User: The target is shikimate kinase from Gudongella.

Target sequence: MKNIVLIGMSGVGKSVKGRFLAKNMGWRFLDTDKMISDEMGMTIEEIFEKYGEPYFREKEKEILRAAMSGENTVISTGGGIILDPENVKLMKEQGIVFFLHGSIDSIASNIESSSIARPLLAGDGELRDRIERLYRSREALYYSSCHMAIHLDGMTRSEFSRKIKDSYRKLLTC

Starting minibinder sequence: MRRKLSEEEKRELRKAFEAYQEAYVEAFLRVWKLAQKNPEDEDLRRLADGLGRAFIEAFEIKERALE

Predicted structure:
Amino acid sequence: MKNIVLIGMSGVGKSVKGRFLAKNMGWRFLDTDKMISDEMGMTIEEIFEKYGEPYFREKEKEILRAAMSGENTVISTGGGIILDPENVKLMKEQGIVFFLHGSIDSIASNIESSSIARPLLAGDGELRDRIERLYRSREALYYSSCHMAIHLDGMTRSEFSRKIKDSYRKLLTC
Amino acid sequence: MRRKLSEEEKRELRKAFEAYQEAYVEAFLRVWKLAQKNPEDEDLRRLADGLGRAFIEAFEIKERALE
């Protein structure tokens, strides 16, 4: 069956929700950022620092092609996957693309929760403003790159999985 | 009170919007990138913002019509 692709901001919970969805469907789960970091033996931050963003974007494109080549797979993508129109085309040809829409507050809360023990992510006001600016700059790219937007606020993981499966069936018959 | 679209009309709307969206995404990304490269150009910034907001509104209206 055609792959399910999750796009959206970092911190919206694509990987957590995607992994749960895949388990619920009996499908494979792949995370493109994890695939890149595993291949290179480095964190995404280290790759950006050492090789720069253009290098990361070429790796991202290569990894996406590998991830999309199979079937019956839920694929969580990096927040910048939609910056290359070839990525968008591939995802829409070989998968059904869902934009996971979360509020700025929700995204910021998730990032702050994961980083409470880390000084690098201190400075809540500046971090929150940075998250909002990034989201607003990309919002239309996410909407224009997906088949369907899923509004996550107030949604449990079970409700998310049901919504995706119902929507996926409808989109396949189009 | 507005009647819901028939299933055939929904399929037609979805197909038409998908064609529009396909053409839109590459064109918009080019404008968006120009605005990123020229952050001091207020007209490019406002153009990218305007195109983006219009698409989001159209997308949300399309989703409601398909309910």
């Amino acid at each position: 069956m055609k792959n399910i692709v999750l796009i959206g901001m970092s911190g919206v919970g694509k990987s957590v929700k995607g992994r749960f969805l895949a388990k619920n469907m009996g499908w494979r789960f792949l995370d493109t950022d994890k695939m890149i970091s595993d291949e290179m033996g480095m964190t995404i931050e280290e790759i950006f620092e050492k090789y720069g963003e253009p290098y990361f974007r070429e790796k991202e494109k290569e990894i996406l092609r590998a991830a999309m080549s199979g079937e019956n797979t839920v694929i969580s993508t990096g927040g910048g996957i939609i910056l290359d129109p070839e990525n968008v085309k591939l995802m829409k040809e070989q998968g059904i693309v869902f934009f996971l829409h979360g509020s700025i507050d929700s995204i910021a809360s998730n990032i702050e929760s994961s980083s409470i023990a880390r000084p690098l992510l201190a400075g809540d006001g500046e971090l929150r403003d940075r998250i909002e600016r990034l989201y607003r700059s990309r919002e239309a790219l996410y909407y224009s790159s997906c088949h369907m937007a899923i509004h996550l606020d107030g949604m449990t993981r079970s409700e998310f999985s049901r919504k995706i499966k119902d929507s996926y069936r409808k989109l396949l018959t189009c | 009170m507005r009647r819901k679209l028939s299933e055939e009309e929904k399929r037609e709307l979805r197909k038409a919007f998908e064609a529009y969206q396909e053409a839109y995404v590459e064109a918009f990304l080019r404008v968006w990138k120009l605005a990123q490269k020229n952050p001091e150009d207020e007209d490019l910034r406002r153009l990218a913002d305007g195109l983006g907001r219009a698409f989001i509104e159209a997308f949300e209206i399309k989703e409601r019509a398909l309910e």

Model: Every structure and effect on binding discussed here is inferred by computation, not measured.

User: What does Q21R+F59Y do to the starting binder?

Model: It is predicted to bind far more weakly. Binder Gln21 hydrogen-bonds to the target backbone at Tyr143, Ser144 and Cys146; arginine keeps only the Ser144 bond and brings its positive charge near the target's Lys92. Binder Tyr59 gains a backbone bond to target Ala149 but leaves Cys146. Lost bonds and repulsion plausibly contribute, though neither change is isolated. The starting design remains the incumbent.

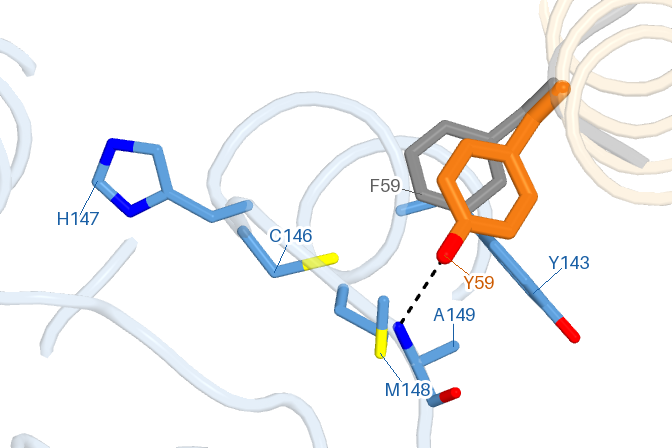
F59Y beside target Tyr143, Cys146, Met148 and Ala149, with the old side chain gray, the new one orange and target residues blue. Dashes in these pictures mark polar contacts in a single prediction; only those that persist from model to model count as bonds in the text.

User: How about L29R+F59H?

Model: Predicted binding is sharply reduced. In the incumbent, Leu29 rests against target Pro85 and Leu141, and Phe59 against Tyr143, Cys146 and Met148. The variant cannot be placed reliably on the target, perhaps because polar side chains suit these greasy patches poorly.

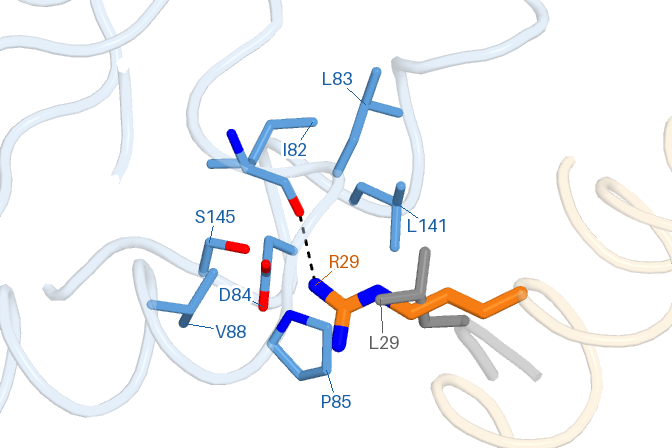
L29R with target Leu83, Pro85 and Leu141.

User: And R14P?

Model: This change is predicted to be tolerated, with no gain, so the incumbent stays. Binder Arg14 lies against target Cys174, while proline makes no lasting contact, suggesting that this interaction contributes little.

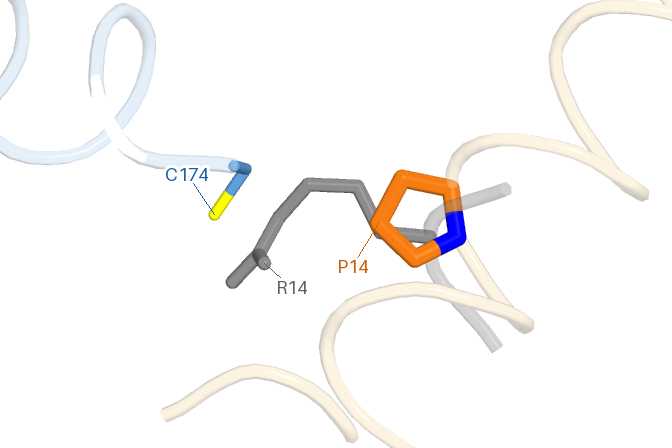
R14P near target Cys174.

User: What happens with E18P?

Model: It is predicted to impair binding. Binder Glu18 only grazes target His147, and proline has no steady partner, so contacts explain little. Proline lacks a backbone NH and may disturb the first helix here, closer to Gln21.

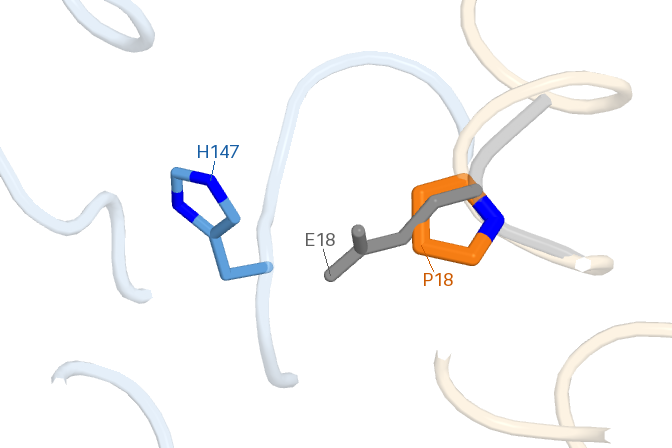
E18P near target His147.

User: What about Q21K?

Model: Q21K is predicted to be severely damaging, and no dependable bound arrangement emerges. Glutamine's neutral amide can both donate and accept hydrogen bonds. Lysine probably cannot reproduce its bonds to the target backbone and, like arginine, may be repelled by target Lys92.

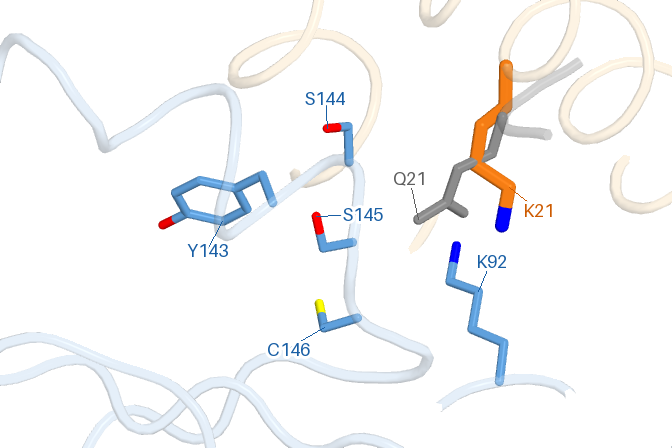
Q21K among target Lys92, Tyr143, Ser144 and Cys146.

User: How does E60L fare?

Model: Predicted binding is essentially unchanged, and the change is not kept. Binder Glu60 hydrogen-bonds to target Tyr143 and His151. Leucine gives up those bonds but still leans on Tyr143, so the bonds appear dispensable.

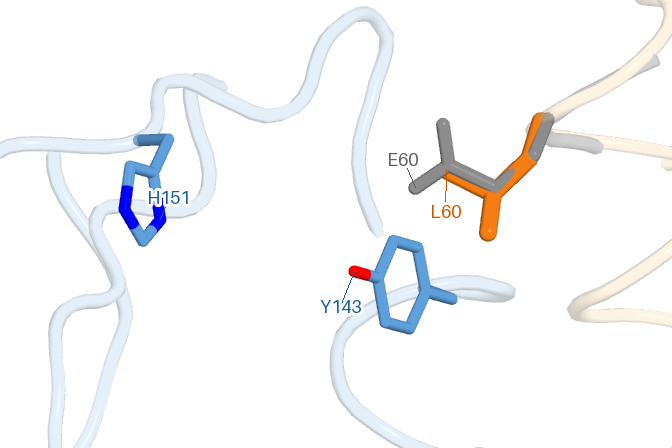
E60L beside target Tyr143 and His151.

User: What does Y24F+K62Y+E63Q do?

Model: This variant is predicted to bind more tightly and becomes the incumbent. Where binder Glu63 only brushes target Met148, Gln63 settles against Met148 and Ala149 and hydrogen-bonds to the latter's backbone. Binder Phe24 keeps tyrosine's contact with target Ser144, while Tyr62 loses lysine's faint touch on His147. Elsewhere, binder Gln21 gains a bond to target Lys92 and Arg14 reaches Leu171, though binder Lys33 loses its backbone bond to target Leu83. Gln63 is a plausible contributor, but the changes share the credit.

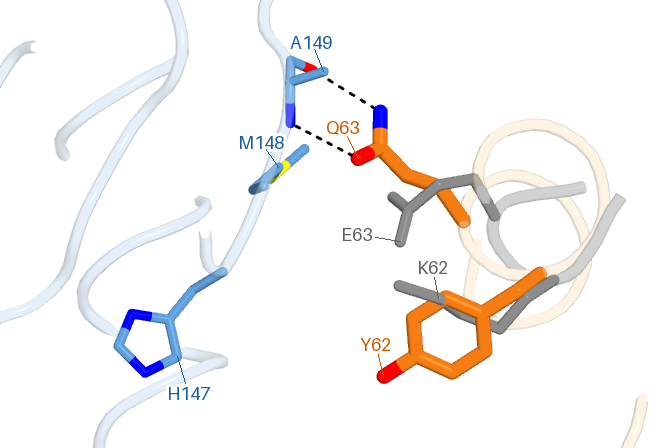
E63Q and K62Y with target His147, Met148 and Ala149.

User: And G52L on that background?

Model: G52L is predicted to be harmful. Leucine presses on target Ala140, which glycine hardly reaches, but binder Phe28 and Leu29 lose target Leu141, and Leu29 also loses Pro85. Binder Arg53 ends up near the like-charged target Arg136. The added bulk may tilt the binder off its hydrophobic contacts.

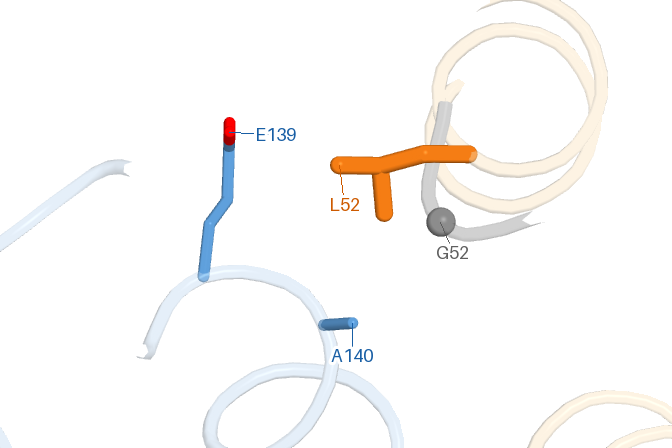
G52L beside target Glu139 and Ala140.

User: What about E18Q?

Model: It is predicted to be harmless but no better, so the incumbent stands. Binder Gln18 skims target His147 and Cys174, where glutamate has no stable contact, and Arg14 slips off target Leu171. The position appears peripheral.

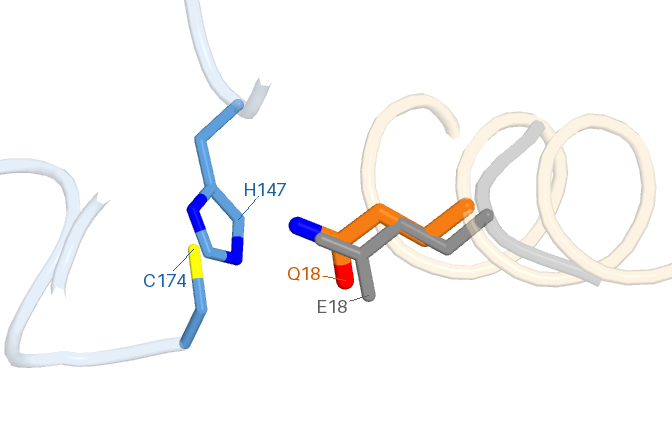
E18Q near target His147 and Cys174.

User: How does V25I+F59V compare?

Model: Predicted binding is greatly reduced. Binder Ile25 adds target Ser145 to valine's Ser144 contact, but Val59 holds only Tyr143, losing Cys146 and Met148. Binder Glu60 also loses its bond to target His151. Valine seems too short to replace the ring, although extra bulk at 25 could also hurt.

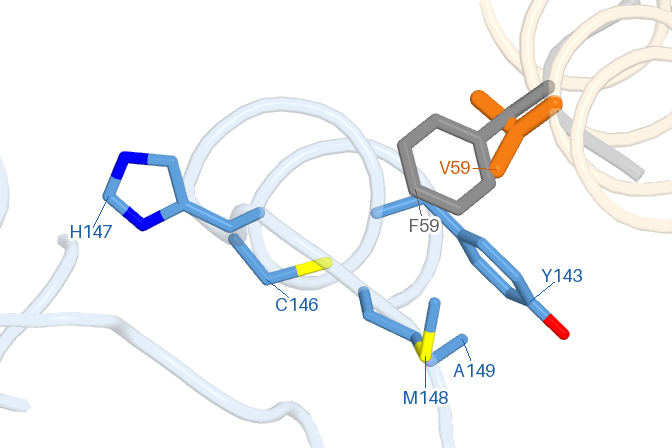
F59V with target Tyr143, Cys146 and Met148.

User: What happens with W32K+F59Y+Q63L?

Model: The combination is predicted to impair binding severely. Binder Lys32 keeps tryptophan's backbone bond to target Ser137 but loses its packing against Leu83, Ser137 and Leu141. Binder Tyr59 bonds to the backbone of target Ala149 while leaving Cys146 and Met148, and Leu63 keeps none of glutamine's contacts. Any of these losses could matter.

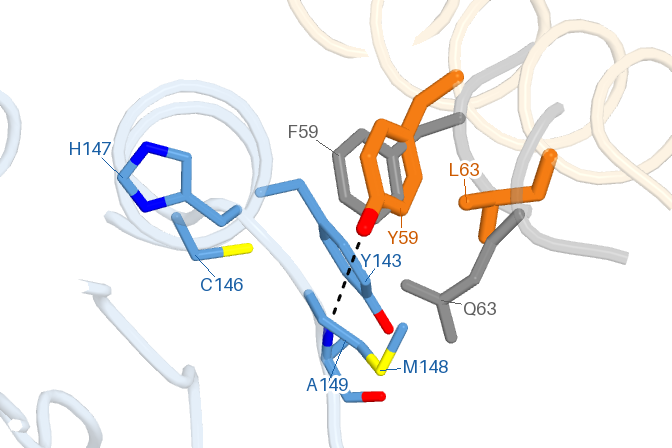
F59Y and Q63L beside target Tyr143, Cys146, Met148 and Ala149.

User: And L29F+E60K?

Model: Predicted binding is improved, making this the incumbent. Binder Phe29 retains leucine's contacts with target Pro85 and Leu141 and adds Leu83. Binder Lys60 stays against target Tyr143 without glutamate's hydrogen bonds, which E60L suggests are expendable. The larger ring may cover the hydrophobic patch better, though its effect is not separated from lysine's.

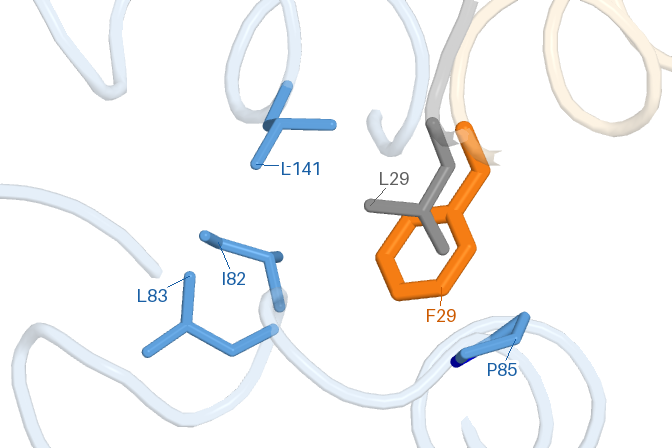
L29F among target Ile82, Leu83, Pro85 and Leu141.

User: What does V25A do?

Model: V25A is predicted to be advantageous and is carried forward. Binder Val25 sits against target Ser144, whereas alanine scarcely reaches it, so the contacts do not explain the gain. A smaller side chain might let its neighbors seat more comfortably.

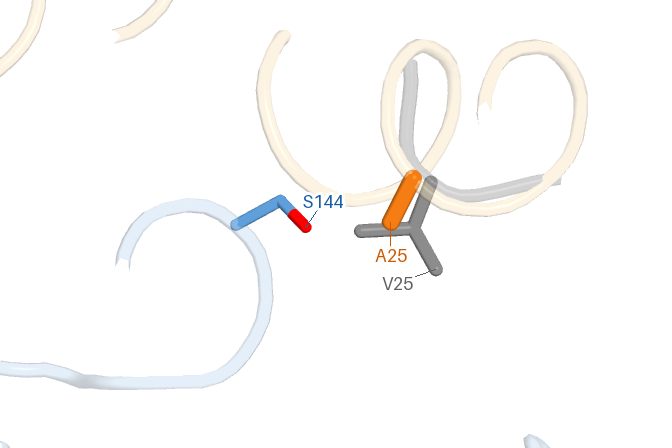
V25A beside target Ser144.

User: How about F28K+F59V?

Model: This variant is predicted to bind much more weakly, with no trustworthy placement on the target. The incumbent's Phe28 covers target Ala140 and Leu141, and its Phe59 spans Tyr143, Cys146 and Met148. Putting a charge on one patch while shrinking the cover on the other probably undermines the nonpolar core.

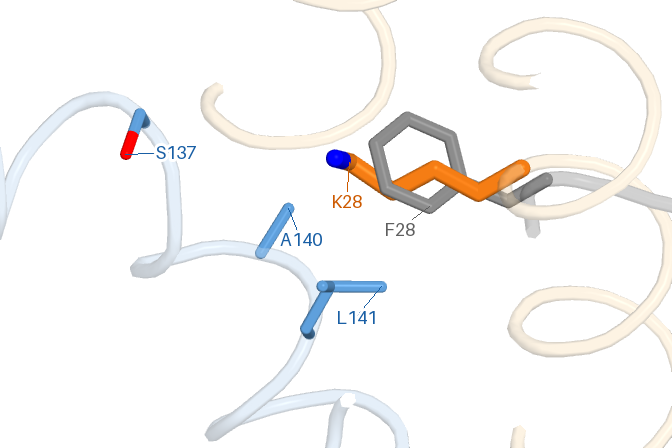
F28K, overlaid on the earlier design's pose, with target Ser137, Ala140 and Leu141.

User: And R14H+F28L?

Model: Predicted binding is reduced. Binder His14 keeps target Cys174 but loses the packing and backbone bond that Arg14 now makes with target Leu171. Binder Leu28 still meets target Ala140 and Leu141, while Phe24 comes off Ser144. Either the lost contacts or leucine's smaller surface could be responsible.

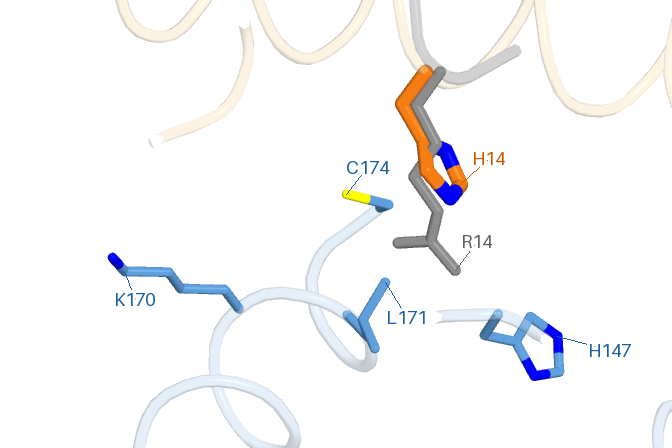
R14H near target Leu171 and Cys174.

User: What about F29V+F55L+K60W?

Model: Together these are predicted to be very harmful. Binder Val29 loses the ring's contacts with target Leu83 and Pro85 and only grazes Leu141. Binder Leu55 keeps target Tyr143 and Ser144 and adds Ala140, while Trp60 bonds to Tyr143 and adds Ala149 and His151. However, binder Gln21 and Trp32 lose their backbone bonds to target Ser144 and Ser137, respectively. The new contacts apparently cannot offset the losses.

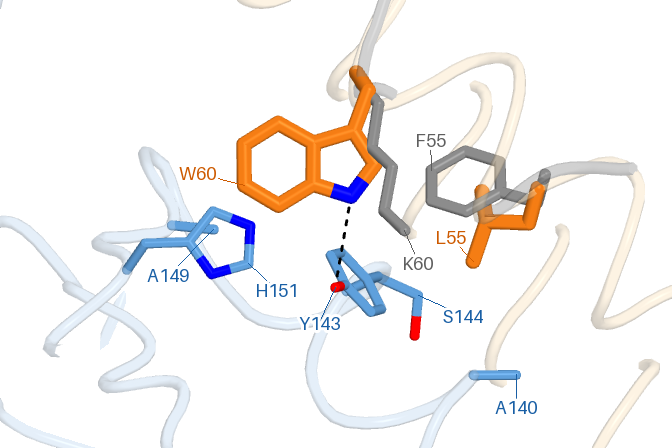
F55L and K60W with target Ala140, Tyr143, Ser144, Ala149 and His151.

User: Which design comes out best overall?

Model: The one carrying Y24F+V25A+L29F+E60K+K62Y+E63Q. It is predicted to bind far more tightly than the start, with a confidently modelled interface.

Final sequence: MRRKLSEEEKRELRKAFEAYQEAFAEAFFRVWKLAQKNPEDEDLRRLADGLGRAFIEAFKIYQRALE

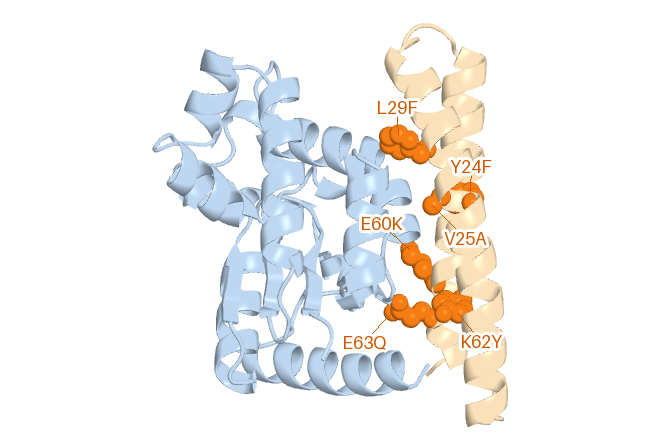
The final complex, with the target pale blue, the binder pale orange and side chains that differ from the start as orange spheres.

User: What does this target want from a binder?

Model: The predictions favor aromatic side chains over the target's nonpolar patches. On the binder's first helix, Phe28, Phe29 and Trp32 together cover target Leu83, Pro85, Ala140 and Leu141. On the second, Phe55, Ile56 and Phe59 gather around target Tyr143, with Phe59 extending to Cys146 and Met148. Every variant replacing Phe59 is predicted to bind far more weakly, although each carries other changes too.

They also favor neutral amides that bond to the target backbone: Gln21 most clearly, and probably Gln63. Small side chains suit binder positions 25 and 52, while position 60 accepts glutamate, leucine or lysine against target Tyr143. The predictions argue against positive charge at 21, proline at 18 and bulk at 52, and, from combined changes only, against charged or smaller replacements for the aromatic core.